Engineer: The target is a RapZ C-terminal domain-containing protein from Planctomycetota, possibly just one domain of it.

Its sequence is: MDRPRRLTLMTFGFKYGSPNTNYYFDVSFLKNPAREAQWGLFASPDETMREWVLSQPLCQSFLDTAVPLIRLLLEADDDVRIGLGCNSGRHRSVIVANELARRLKDDNVCVRIVNREEVVQ

The starting minibinder, 93 residues long, is: GDEADELEERIIRAAELAIIFYLQFENRFLDDYRRESRRYRGLRRRGRISRREIRDFNRRFRRQKRSFKLFIILFFAQLRRLLAELARLRRRQ

Modelled complex:
Amino acid sequence: MDRPRRLTLMTFGFKYGSPNTNYYFDVSFLKNPAREAQWGLFASPDETMREWVLSQPLCQSFLDTAVPLIRLLLEADDDVRIGLGCNSGRHRSVIVANELARRLKDDNVCVRIVNREEVVQ
Amino acid sequence: GDEADELEERIIRAAELAIIFYLQFENRFLDDYRRESRRYRGLRRRGRISRREIRDFNRRFRRQKRSFKLFIILFFAQLRRLLAELARLRRRQ
Repeated sequence: MDRPRRLTLMTFGFKYGSPNTNYYFDVSFLKNPAREAQWGLFASPDETMREWVLSQPLCQSFLDTAVPLIRLLLEADDDVRIGLGCNSGRHRSVIVANELARRLKDDNVCVRIVNREEVVQ
Repeated sequence: GDEADELEERIIRAAELAIIFYLQFENRFLDDYRRESRRYRGLRRRGRISRREIRDFNRRFRRQKRSFKLFIILFFAQLRRLLAELARLRRRQ
């Protein structure tokens, strides 16, 4: 039995510079929940924010394209590291990374998310 | 019909995504790369940054460009399939 393939999704903000990963995706095209009245600039993602971001038609188009691409990358390499960025790296990239992990999880793929810009108190 | 209209909408959304990715690459990433390259060369002349740090920066840019190209290639393969299906649906009238 072959060892499980590893997928690391590293979220980051482009304004803080990119991490050292093999691949990168930019999701800044998604409408920014931090500009909506129901959430503040420093709000952590919650279920209503997650649903709002994921319901954007371009978000679904991105996920439909990105999932097959990531599966192909995992066929070619047993350790794939992907940087997933938006401007601040706190909302859109985190929400999209969690949904990618959910869609890509299976018995042969170990998915890990690293949220680089998450504030820990 | 409704099936062809729905497929057409999916094609438009996919094309919008490709355009957005291309514009993001042109408008943000290349400008950031040019600015940071000039800054790193200046730091190197003053002995403030190593050749290895410059190589690591250039490697990250190359990988980001590669990721963008791979996404676009797969996107166009998918778009071609959807356009062929739309043509089939339209011929049935």

Where do they meet?

Analyst: Two binder helices cover a site formed by the target's Y23–D26 strand, its helical stretch from P57 to L73, and loop residues including F14, N22 and F29. All structures and changes in binding here are computed, with none measured.

Engineer: Call the best design so far the reference. True or false: F75→L would boost the binder's affinity for the target.

Analyst: True, predicted affinity goes up. On the binder's second helix, F75 has no stable partner, whereas leucine rests against target T65, and binder L70 gains contact with target L69. The smaller side chain may fit better. This variant becomes the reference.

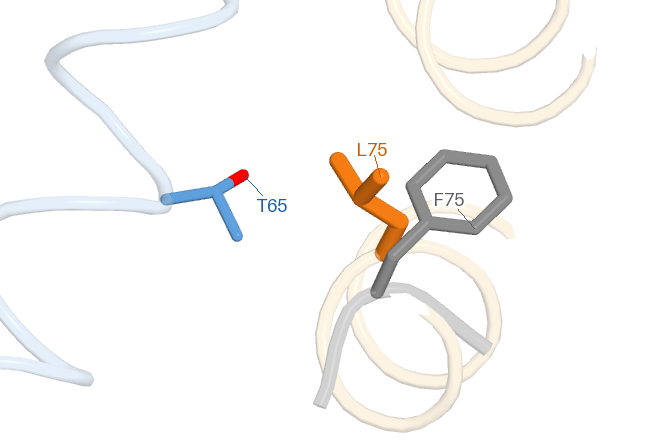
F75→L beside target T65, with the old side chain gray, the new one orange and target residues blue. Only one of the repeated predictions is pictured each time, with dashes for its possible hydrogen bonds; a bond that most other predictions lack is treated as absent in the text.

Engineer: Would E16→Y with L17→A, on the first helix, tighten or loosen the grip?

Analyst: Loosen it, as modelled. Binder L17 lies against target F29, S61 and F62, while alanine reaches only T65. Tyrosine loses E16's faint contact with target L58. Lost hydrophobic packing is a plausible cause, though either mutation could contribute.

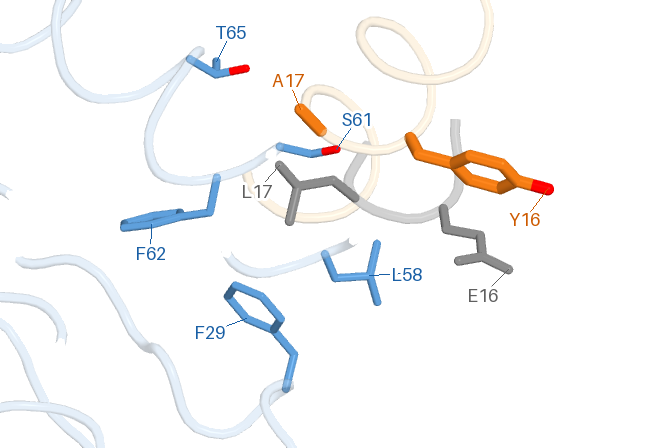
E16→Y and L17→A with target F29, L58, S61, F62 and T65.

Engineer: Would you expect E16→N with I20→V to destabilise the complex?

Analyst: Yes, it is predicted to be much less stable. Binder position 16 still grazes target L58, but valine keeps only F29 of I20's two target partners, F29 and L58. Binder Q24 also loses a hydrogen bond to target D26. Valine may be too short, but its effect isn't isolated.

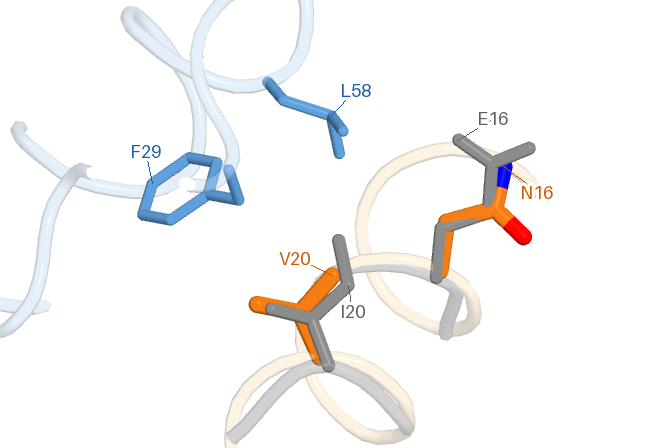
E16→N and I20→V with target F29 and L58.

Engineer: True or false: I20→R would raise affinity.

Analyst: False; computed affinity goes down. Arginine still meets target F29 and L58, but that hydrogen bond from binder Q24 disappears again. A charged group probably suits this oily patch less well than isoleucine.

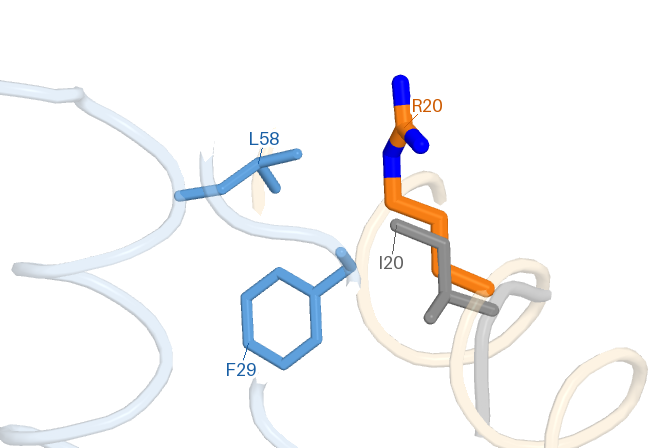
I20→R with target F29 and L58.

Engineer: Would R28→Q tighten or loosen the hold on the target?

Analyst: Loosen it, by prediction. In the reference, R28 on the first helix forms a salt bridge with target D26. Neutral glutamine merely brushes target F14, and binder Q24 loses a hydrogen bond to D26. The charge pairing seems to matter.

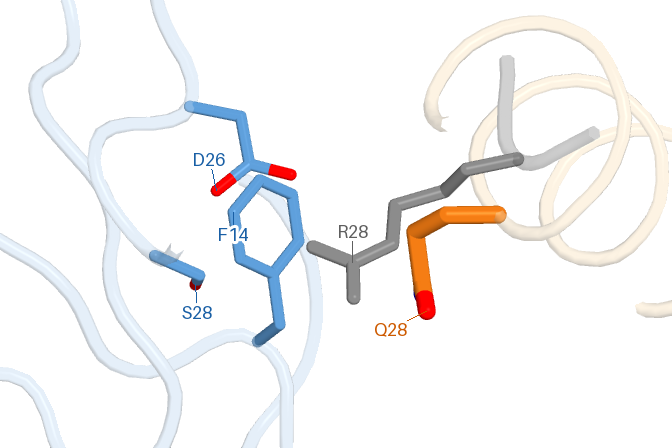
R28→Q with target F14, D26 and S28.

Engineer: Would you expect E16→A alone to destabilise the complex?

Analyst: Yes, the modelled complex is less stable. Glutamate and alanine both only skim target L58, so the contacts don't explain the drop.

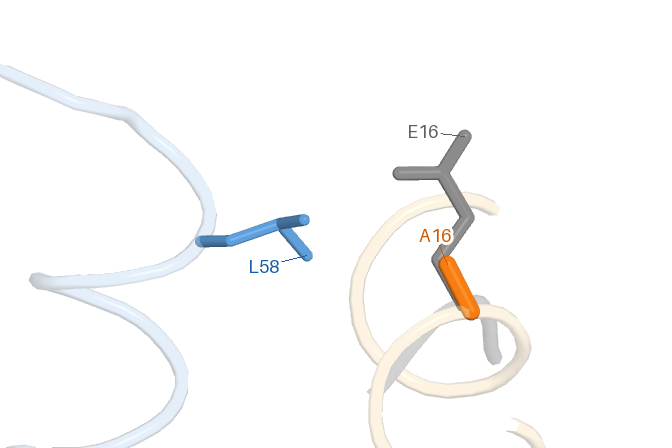
E16→A with target L58.

Engineer: True or false: E16→N with L74→K would improve affinity.

Analyst: False; expected affinity falls. Binder L74, on the second helix, sits against target L69, while lysine shifts to L72. Asparagine finds no lasting partner, and binder L17 and F21 both leave target F29 for other contacts. The hydrophobic face appears disturbed, though by which mutation is unclear.

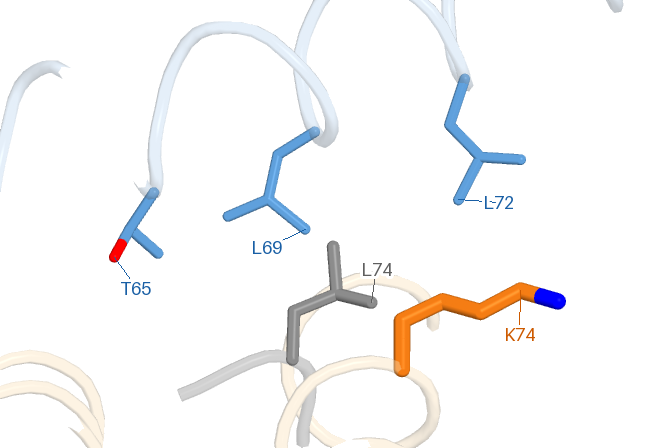
L74→K with target T65, L69 and L72.

Engineer: Would R28→M make the grip tighter or looser?

Analyst: Far looser, in the prediction. Methionine only grazes target F14 and D26, and both the salt bridge and a hydrogen bond from binder Q24 to D26 vanish. Together with glutamine, this suggests that neither a polar nor a greasy neutral chain replaces arginine's charge.

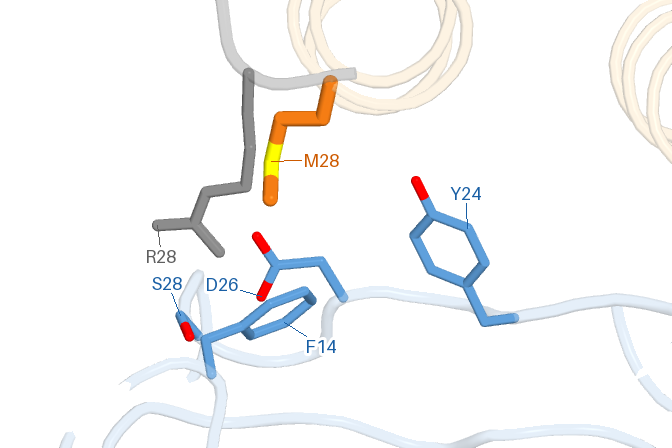
R28→M with target F14, Y24, D26 and S28.

Engineer: Should Q24→Y destabilise the complex?

Analyst: Yes, predicted stability drops sharply. Binder Q24 nestles against target D26 and hydrogen-bonds to it, including to its backbone. The variant can't be placed reliably on the target, so tyrosine's contacts are unknown. Its bulky ring may be unable to reproduce glutamine's bonds.

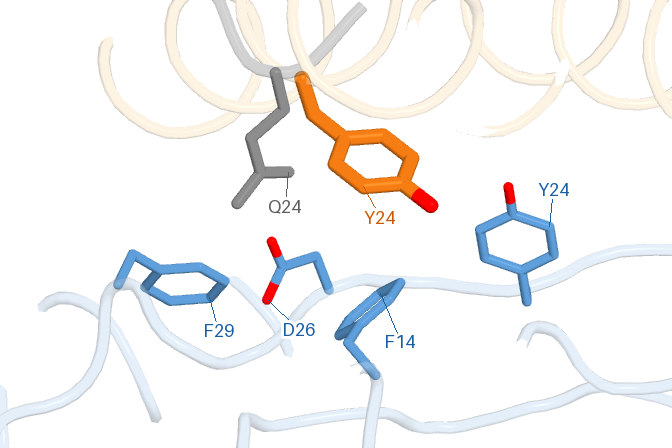
Q24→Y with target F14, Y24, D26 and F29.

Engineer: True or false: F21→L with L70→I would boost affinity.

Analyst: False; modelled affinity declines. On the first helix, F21 fits against target F25, F29 and F62, whereas leucine hardly reaches D26 and F29. On the second, isoleucine loses L70's contact with target L69. The aromatic cluster probably prefers a ring, but both losses could count.

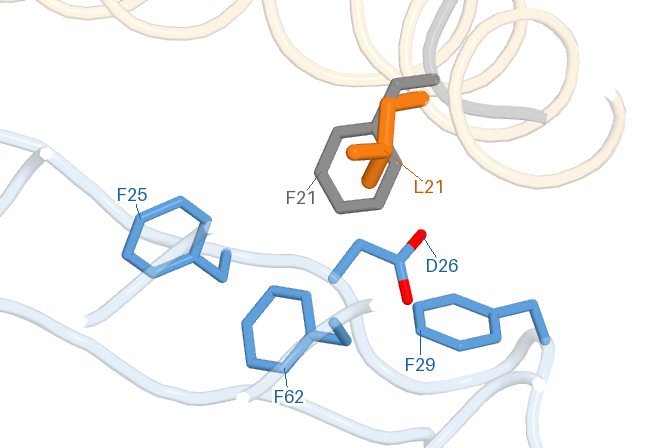
F21→L with target F25, D26, F29 and F62.

Engineer: Would I20→F tighten or loosen the grip?

Analyst: The prediction is a looser grip. The ring keeps target F29 but trades L58 for D26, and binder Q24 loses a hydrogen bond to D26. Isoleucine's shape seems to match this spot better than a larger hydrophobe's.

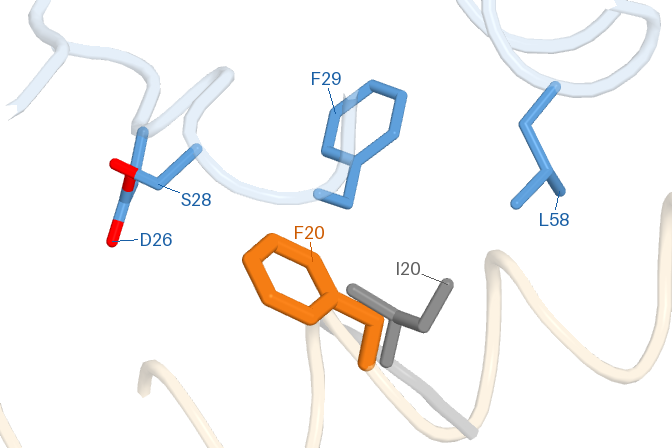
I20→F with target D26, S28, F29 and L58.

Engineer: Would you expect S67→N with L70→P, on the second helix, to destabilise the complex?

Analyst: Yes, lower stability is expected. Binder S67 leans on target Y23 and L70 on target L69, while their replacements only brush N22 and L69, respectively. Proline also tends to distort helices, which may add to the cost.

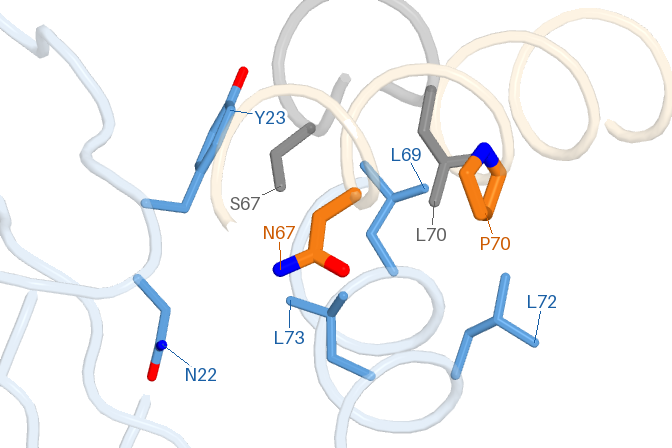
S67→N and L70→P with target N22, Y23, L69, L72 and L73.

Engineer: True or false: E9→D with R60→E would increase affinity.

Analyst: False; predicted affinity goes down. Binder position 9 has no consistent target contact either way. On the second helix, position 60 exchanges packing against target N20 for a hydrogen bond to N22. Binder R63 loses its packing on N22, and Q24 a hydrogen bond to target D26, perhaps outweighing that gain.

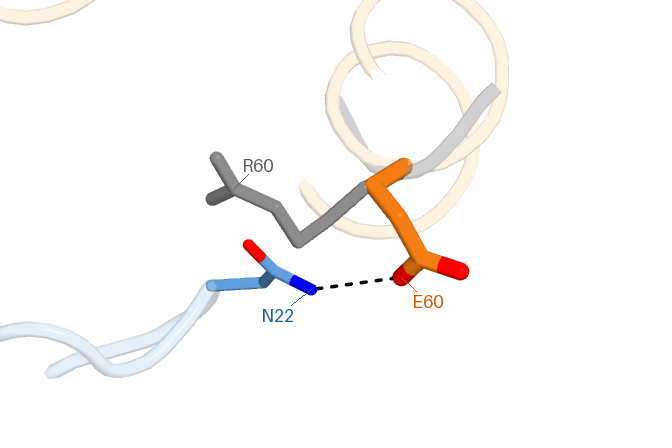
R60→E near target N22, with the old binder laid onto the new pose.

Engineer: Would R60→K with S67→F tighten or loosen the hold?

Analyst: Tighten it greatly, as computed. Where serine meets only target Y23, phenylalanine spans Y23, Y24, F25, L69 and L73. Lysine gives up R60's contact with target N20, while binder R63 gains packing on target Y23 and binder Q64 bonds to the backbone of target Y24. A ring bridging strand and helix is a plausible explanation, although neither mutation appears alone. Both join L75 in the new reference.

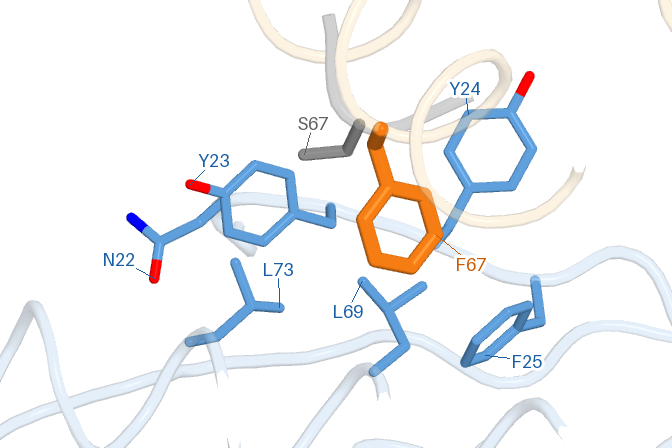
S67→F with target N22, Y23, Y24, F25, L69 and L73.

Engineer: Would you expect F68→V to destabilise that complex?

Analyst: No, predicted stability stays about the same. Binder F68 scarcely reaches target Y24, and valine makes no regular contact, so there is apparently little to lose. The reference keeps F68.

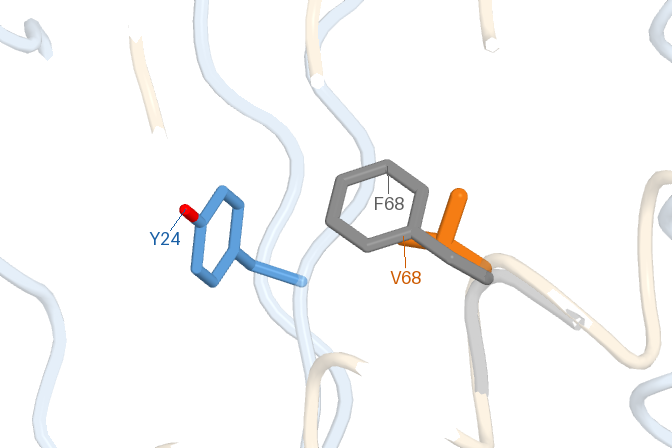
F68→V with target Y24.

Engineer: True or false: N27→R would boost affinity.

Analyst: False; computed affinity stays roughly level. Neither side chain at this first-helix position engages the target steadily, so the added charge probably has no partner. N27 stays.

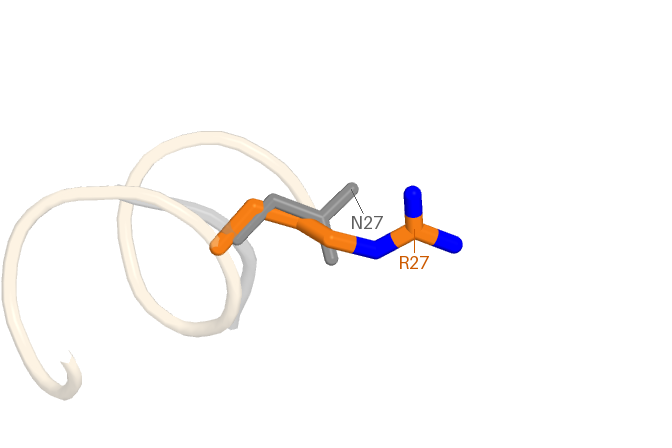
N27→R, with no target residue close enough to be drawn.

Engineer: Which design comes out best overall?

Analyst: The one carrying F75→L, R60→K and S67→F, which is predicted to bind far better than the start, with a confidently modelled interface.

Its sequence is: GDEADELEERIIRAAELAIIFYLQFENRFLDDYRRESRRYRGLRRRGRISRREIRDFNRKFRRQKRFFKLFIILLFAQLRRLLAELARLRRRQ

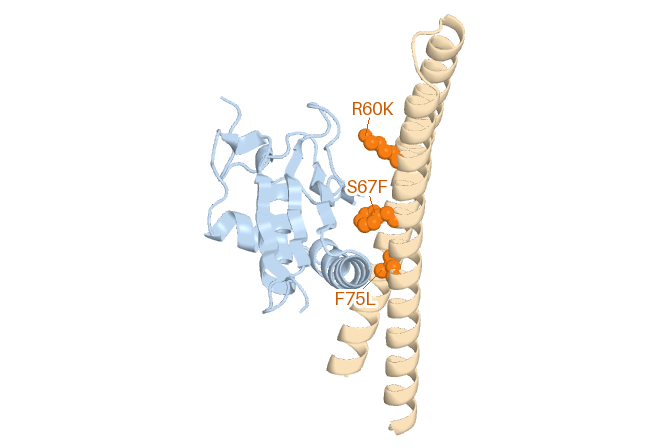
The final complex, with the target pale blue, the binder pale orange and side chains that differ from the start as orange spheres.

Engineer: What does this target want from a binder?

Analyst: The predictions favor a broad hydrophobic face with polar anchors beside it. On the binder's first helix, L17, I20 and aromatic F21 cover the patch around target F29, L58 and F62, while Q24's amide and R28's positive charge hold target D26. On the second, they favor an aromatic ring at 67, seen together with K60, between the target's strand and helix. Binder L70, F71, L74 and L75 supply nonpolar packing around target T65 and L69, and binder R63 and Q64 hydrogen-bond to the target's backbone.

They argue against neutralising binder R28, putting tyrosine at 24, or swapping I20 for a charged or bulkier residue. E16 is worth keeping, for unclear reasons. Shrinking L17 or F21, charging position 74 and putting proline at 70 also look unfavorable, though that evidence comes only from paired mutations.